The surface covered by this nanobody lies on a bacterial protein of the bleomycin resistance family. It is a stretch of beta strands bordered by loops, with aromatic, aliphatic and charged side chains side by side.

The target sequence: MEENVSPILLVKDAARAVQWYERLGFIKEAEHRFEPGLPAFVTITRGPVRIFLSEHKGDARPDTLIYLSLRNLDEVAAEFAVPVEEAPWGREIELRDPDSNRIRIGSVGPKDRAASASPPS

The starting nanobody: EVQLVESGGGLVQPGGSLTLSCAASGFPFSNALMAWYRQAPGKKRELVAGIYIGGYTHYMDSVKGRFTISRDNAKNSVYLQMNSLRAEDTAVYYCAAYDFGSSDKDYWGQGTLVTVSS

Computed backbone of the complex, before any changes:
Amino acid sequence: MEENVSPILLVKDAARAVQWYERLGFIKEAEHRFEPGLPAFVTITRGPVRIFLSEHKGDARPDTLIYLSLRNLDEVAAEFAVPVEEAPWGREIELRDPDSNRIRIGSVGPKDRAASASPPS
Amino acid sequence: EVQLVESGGGLVQPGGSLTLSCAASGFPFSNALMAWYRQAPGKKRELVAGIYIGGYTHYMDSVKGRFTISRDNAKNSVYLQMNSLRAEDTAVYYCAAYDFGSSDKDYWGQGTLVTVSS
Repeated sequence: MEENVSPILLVKDAARAVQWYERLGFIKEAEHRFEPGLPAFVTITRGPVRIFLSEHKGDARPDTLIYLSLRNLDEVAAEFAVPVEEAPWGREIELRDPDSNRIRIGSVGPKDRAASASPPS
Repeated sequence: EVQLVESGGGLVQPGGSLTLSCAASGFPFSNALMAWYRQAPGKKRELVAGIYIGGYTHYMDSVKGRFTISRDNAKNSVYLQMNSLRAEDTAVYYCAAYDFGSSDKDYWGQGTLVTVSS
């Protein structure tokens, strides 16, 4: 059983947010409300990465920034039609979800970065 | 096996205080949403208070300011501090859990009776 981190992101509409995060390869694993009409709390995952999406206004803060290290940075950049930027620490993009949470994405590790740096044809 | 065991119920006078406890086992407690529900004679079971994974709380209107839900993830326990008790708070109180991590199911304790009477 490994220790981990699972960010909780504030969203106004969990269903809309789930659709957006599915474009990043996430899958909805669970959704709960204590009663009909109360705000949703949703779990999404991509492999070992888990994110909670909360409709509770007092739960998470707006404009939260998270950094994801993904194996498919170039595919994600193409999906969202954004250029990959060169930074001193590596290649990355930054996206905003429908609720303005900032999702900064870079490549997995130096070995995976070297492999994914193959020239485009 | 999931178990939720409530304790702390009893007879108390109006205006008094009581603390309910719920000890949980058989699932990853830190991944669970926890709640207290109650059912008075002849009435439907109703949500009293809920506490989310990040610690955010929700209360029914009639108990706001009087009841406080809390959790202790190290002890796998959830609590309900009940102050300024009234006759209408008389009910069987149930601990409930929703396990996001494993089963995507609600679990229920057997309940603890709270009687508010002079």

The target's strands contribute I8, E29, A30, E31, H32, F41, T43, R50, F52 and S54, and its loops add F34, E35, L38, P39, H56, G58 and D59. Numbering runs sequentially along each chain and follows no antibody scheme. Every structure and effect here comes from prediction, and none has been measured. Each trial alters the parent, meaning the best design so far.

What happens with Y52Q, which replaces a ring in the binder's CDR2 with an amide? The starting design cannot be placed reliably on the target, so the tyrosine's partners are unknown. The change is predicted to weaken binding. The variant's placement is also uncertain, leaving no contacts to explain the result.

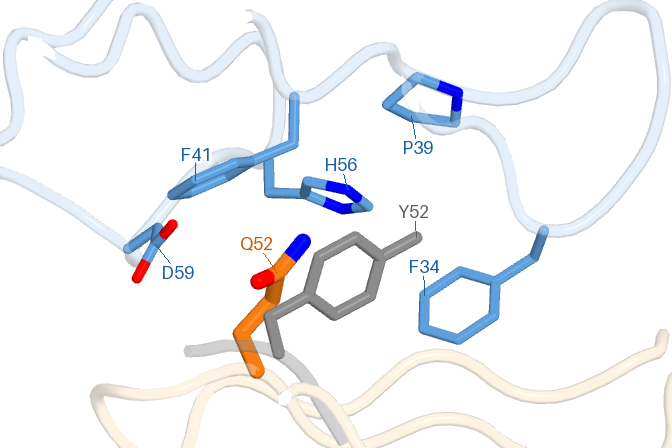
Binder change Y52Q, with the old side chain gray, the new one orange, and target F34, P39, F41, H56 and D59 blue. Only one of the repeated predictions is pictured each time, with dashes for its possible hydrogen bonds; only those that persist from model to model count as bonds in the text.

Does I53M, one step along CDR2, make a difference? The branched isoleucine, which has no assignable contacts, gives way to a flexible but still hydrophobic chain. Predicted binding is essentially unchanged. No dependable pose emerges, and the starting design remains the parent.

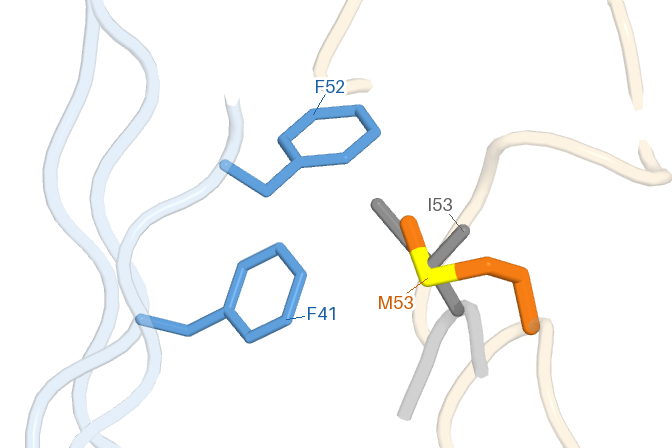
Binder change I53M beside target F41 and F52.

What about G50K/Y52M, which adds a positive charge to CDR2 and removes its ring at position 52? Neither original residue has known partners. The pair is disfavored by the calculation. With the pose still unsettled and both changes made together, the cost cannot be assigned to either.

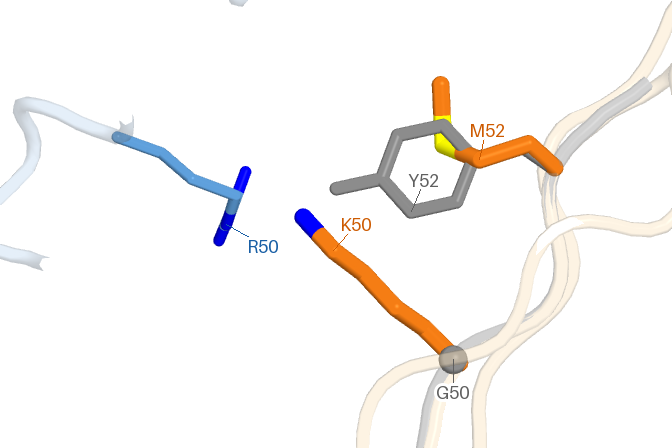
G50K/Y52M near target R50, with the old binder laid onto the new pose.

How does CDR3 respond to F100P? A large phenylalanine, its contacts undefined, becomes a compact proline. This is expected to enhance affinity, and the variant becomes the parent. The binder now takes a well-defined position, with P100 against target F41 and F52. Proline restricts the backbone and sits well against aromatic faces, so it may both shape the loop and fit this patch.

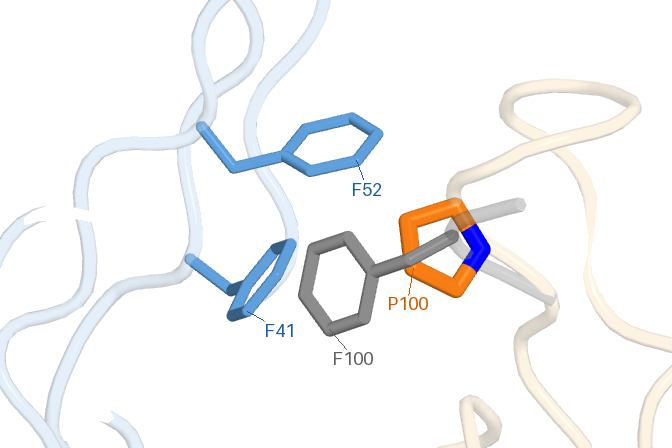
F100P with target F41 and F52, the old binder superimposed on the new pose.

What follows from Y98N/G101S, on either side of that proline? In the parent, Y98 rests against target H32, and the backbone of G101 hydrogen-bonds to target R50. Predicted binding is reduced. Binder N98 still meets target H32, now joined by binder L33, but S101 only grazes target R50. The lost hydrogen bond or the smaller side chain at 98 could be responsible, and this trial does not separate them.

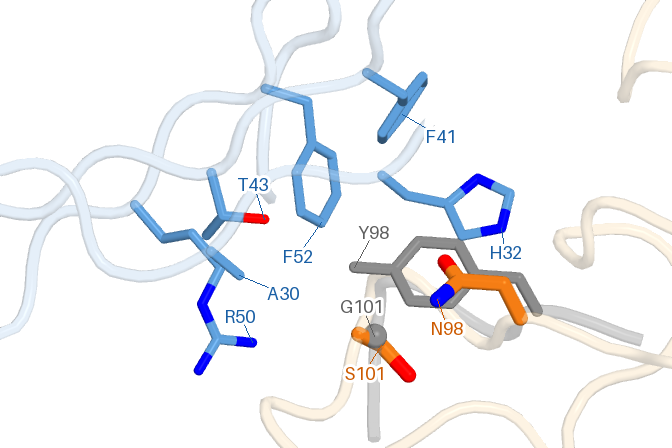
Y98N/G101S among target residues including H32, F41, R50 and F52.

How do glutamines fare at the same positions, in Y98Q/G101Q? Again the residues replaced are the tyrosine touching target H32 and the glycine bonded to target R50. The calculation strongly disfavors this pair, and the binder no longer has a reliable placement. Both trials suggest that CDR3 benefits from the ring, the glycine's small size and flexibility, or both.

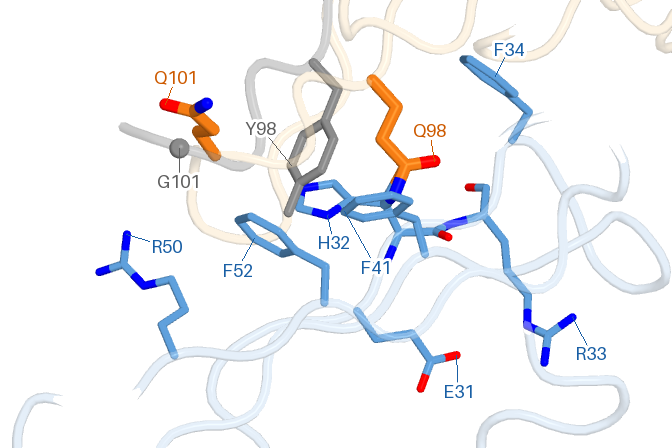
Y98Q/G101Q with target residues including H32, F34, F41 and R50.

What does a negative charge do in CDR2, with I53E? The parent's isoleucine lies against target F41, while its backbone hydrogen-bonds to target D59. The change is predicted to weaken binding greatly, and the pose becomes uncertain. A carboxylate would plausibly be ill suited both to burial against a phenylalanine and to the company of an aspartate.

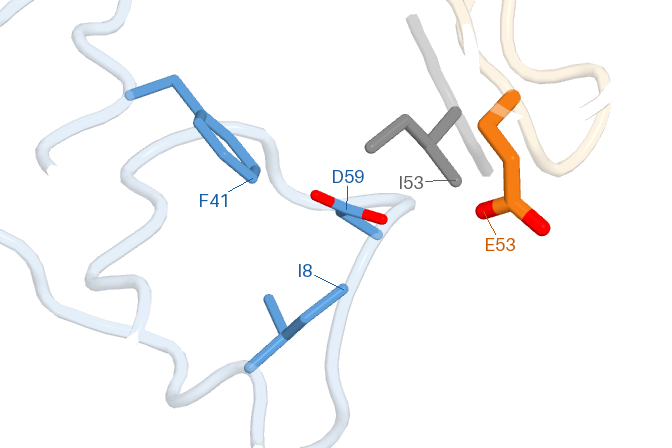
Binder change I53E with target I8, F41 and D59.

Can leucine stand in for tyrosine in Y56L? This CDR2 ring leans on target K57. The swap is expected to reduce affinity. Binder L56 finds no lasting partner, and binder G54 loses its backbone hydrogen bond to target D59. The likely cost is giving up contact with this target loop and getting nothing in exchange.

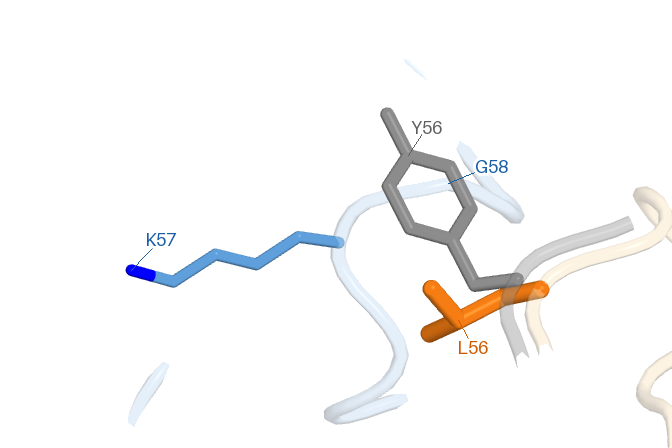
Binder change Y56L beside target K57 and G58.

And what of the same swap elsewhere in CDR2, Y52L? In the present parent this tyrosine touches target F34 and H56. Predicted binding stays about the same, so Y52 is kept. Leucine retains both partners and reaches target D59. Binder Y56 gains a hydrogen bond to the backbone of target K57, while binder G54 loses its bond to target D59, so the gains and losses may cancel.

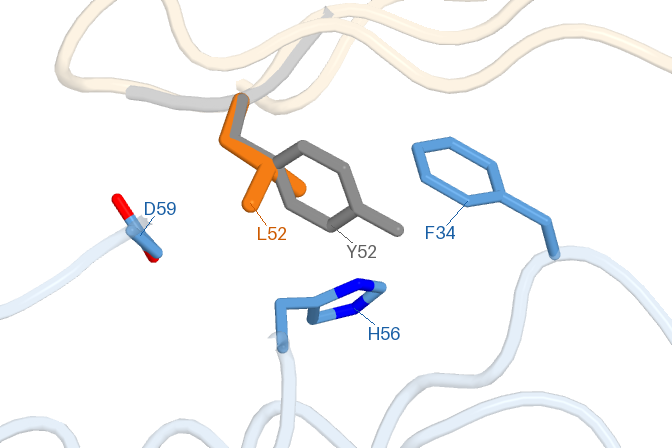
Y52L with target F34, H56 and D59, the old binder laid onto the new pose.

What comes of adding a side chain to CDR2 through G54E? The glycine uses its backbone to hydrogen-bond to target D59. The change is disfavored by the calculation. Glutamate still touches that aspartate, but the bond is gone. Repulsion between the acids, or the loss of a backbone shape that glycine adopts easily, could account for this.

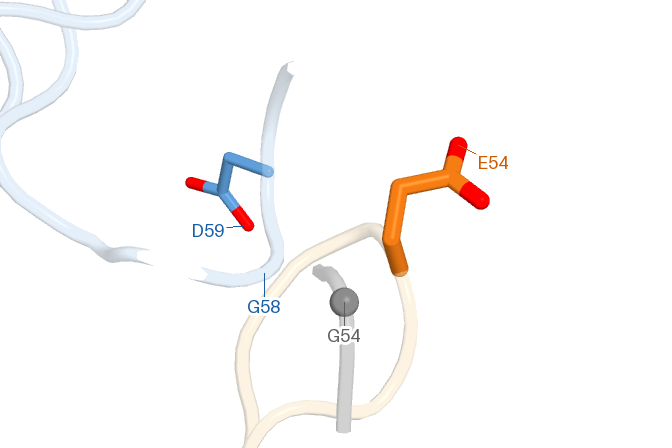
Binder change G54E next to target G58 and D59.

How do the CDR2 changes I53L/Y56G act together? The isoleucine contacts target F41 and bonds through its backbone to target D59, and the tyrosine lies against target K57. Predicted binding is greatly improved, and both changes are carried forward. Binder L53 now nestles among target I8, F41 and F52, while the backbone of binder G56 bonds to target D59. Binder Y52 also gains contact with target P39 and F41, including a hydrogen bond to the P39 backbone. The loop seems to settle into a closer fit, though neither change can be credited alone.

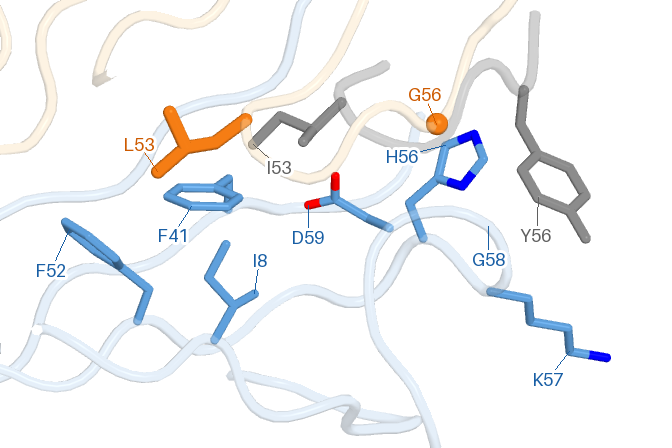
I53L/Y56G with target residues including I8, F41, F52, K57 and D59.

Does F29V, over in CDR1, matter? This phenylalanine makes no persistent contact with the target. The change is predicted to strengthen binding, and it joins the parent. Valine makes no persistent contact either, so the interface does not explain the gain. An indirect effect on the shape of CDR1 is only a possibility.

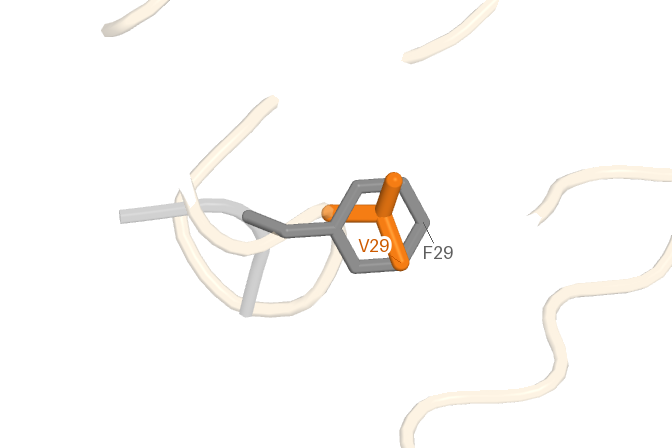
Binder change F29V, with no target residue near enough to be drawn.

What happens when Y52S keeps a hydroxyl in CDR2 but drops the ring? By now the tyrosine touches target F34, P39, F41, H56 and D59, and hydrogen-bonds to the P39 backbone. Serine is expected to reduce affinity. It reaches only target H56 and, through a hydrogen bond, D59. Binder L33 picks up target H32, but the backbone bonds from binder T57 to target H56 and from binder P100 to target T43 disappear. Since leucine is tolerated in an earlier parent and glutamine is disfavored at the start, hydrophobic bulk probably matters here.

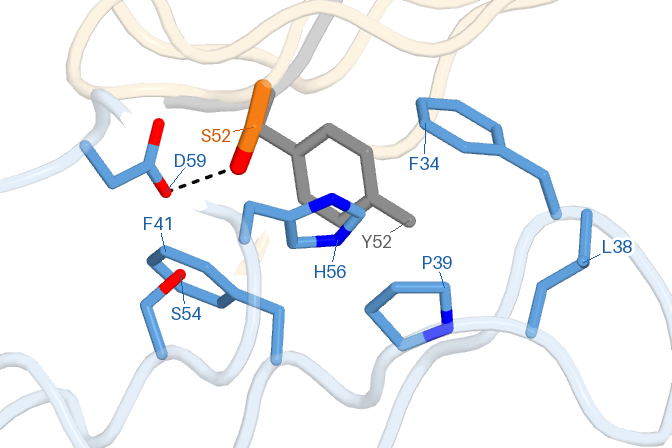
Y52S among target residues including F34, P39, F41, H56 and D59.

How much does it matter to move one methyl group, as L33I does in CDR1? The leucine sits against target F34 and F41. The change is predicted to weaken binding sharply. Isoleucine keeps both partners and adds target H32, so the contacts alone do not explain the drop. Branching closer to the backbone may distort the local fit.

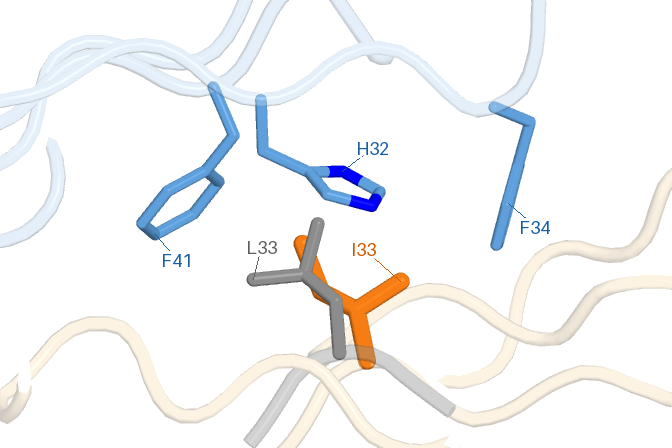
Binder change L33I with target H32, F34 and F41.

Would a ring suit that position, as in L33F? The leucine it replaces has aromatic neighbors in target F34 and F41. Predicted binding is reduced. Binder F33 touches both, along with target H32, and binder L53 gains a backbone bond to target D59. However, binder Y52 loses its hydrogen bond to target P39 and its contact with target F41 and D59. The larger residue may nudge CDR2 out of place, which again suggests that leucine's particular shape matters.

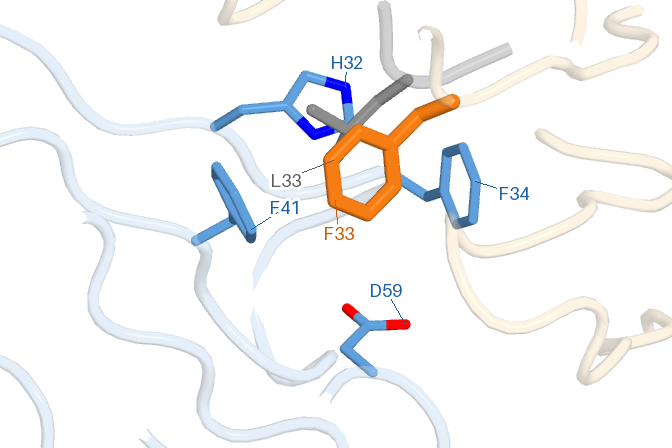
Binder change L33F with target H32, F34, F41 and D59.

What does the same substitution do in CDR2, with L53F? Here the leucine contacts target I8, F41 and F52. The calculation disfavors the change. Of those partners, phenylalanine keeps only F41, although it also touches target D59 and bonds to it through the backbone. Binder L33 gains target H32, but binder Y52 loses its bond to target P39 and its contact with target F41, and binder L47 loses its backbone bond to target E35. The ring is probably too bulky for the space that leucine fills.

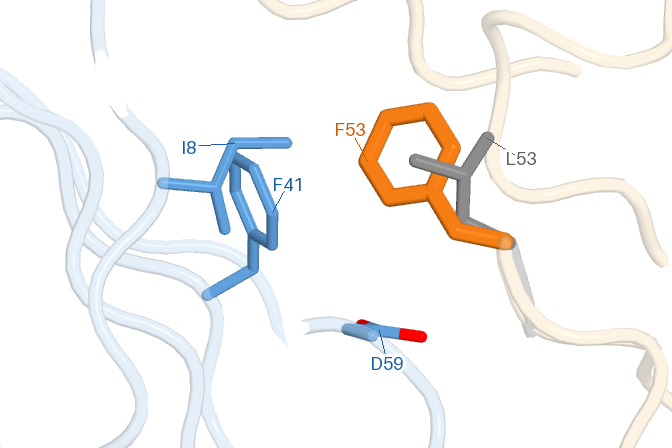
L53F with target I8, F41 and D59, the old binder superimposed on the new pose.

The best design overall carries F29V/I53L/Y56G/F100P. Its predicted binding is far stronger than that of the start, and its interface is modelled with confidence.

Its sequence: EVQLVESGGGLVQPGGSLTLSCAASGFPVSNALMAWYRQAPGKKRELVAGIYLGGGTHYMDSVKGRFTISRDNAKNSVYLQMNSLRAEDTAVYYCAAYDPGSSDKDYWGQGTLVTVSS

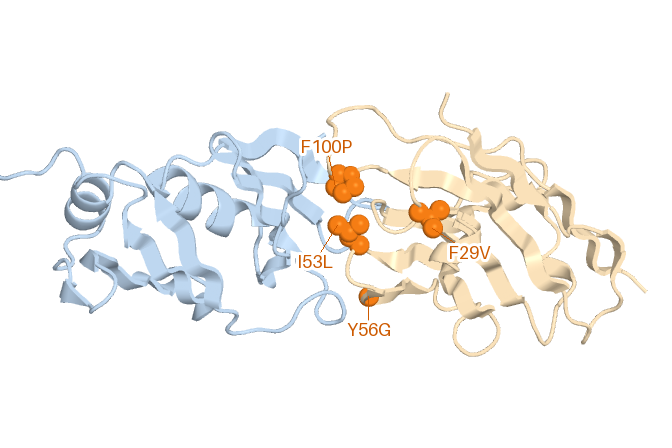
The whole final complex, with the target pale blue, the binder pale orange, and side chains that differ from the start as orange spheres.

What, then, does this target want from a binder? The predictions favor hydrophobic side chains of well-matched shape over its aromatic patch. Binder P100 covers target F41 and F52, binder L53 meets the same rings and target I8, and binder L33 spans target F34 and F41. Binder position 52 appears to need bulk, with tyrosine also offering a hydrogen bond to the backbone of target P39. At the polar edge, the favored design has glycines at 54, 55 and 56, whose backbones bond to target D59. It also keeps Y98 against target H32, retains G101, and uses framework Y37 and L47 to hold target F34 and E35. Valine is preferred to phenylalanine at binder position 29, for reasons the contacts do not reveal.

The predictions argue against glutamate at binder positions 53 and 54, serine or glutamine at 52, isoleucine at 33, phenylalanine at 33 or 53, and polar replacements of Y98 and G101 together. They favor a close fit over added bulk, with compact nonpolar groups on the target's rings and backbone hydrogen bonds to its acidic loop residues.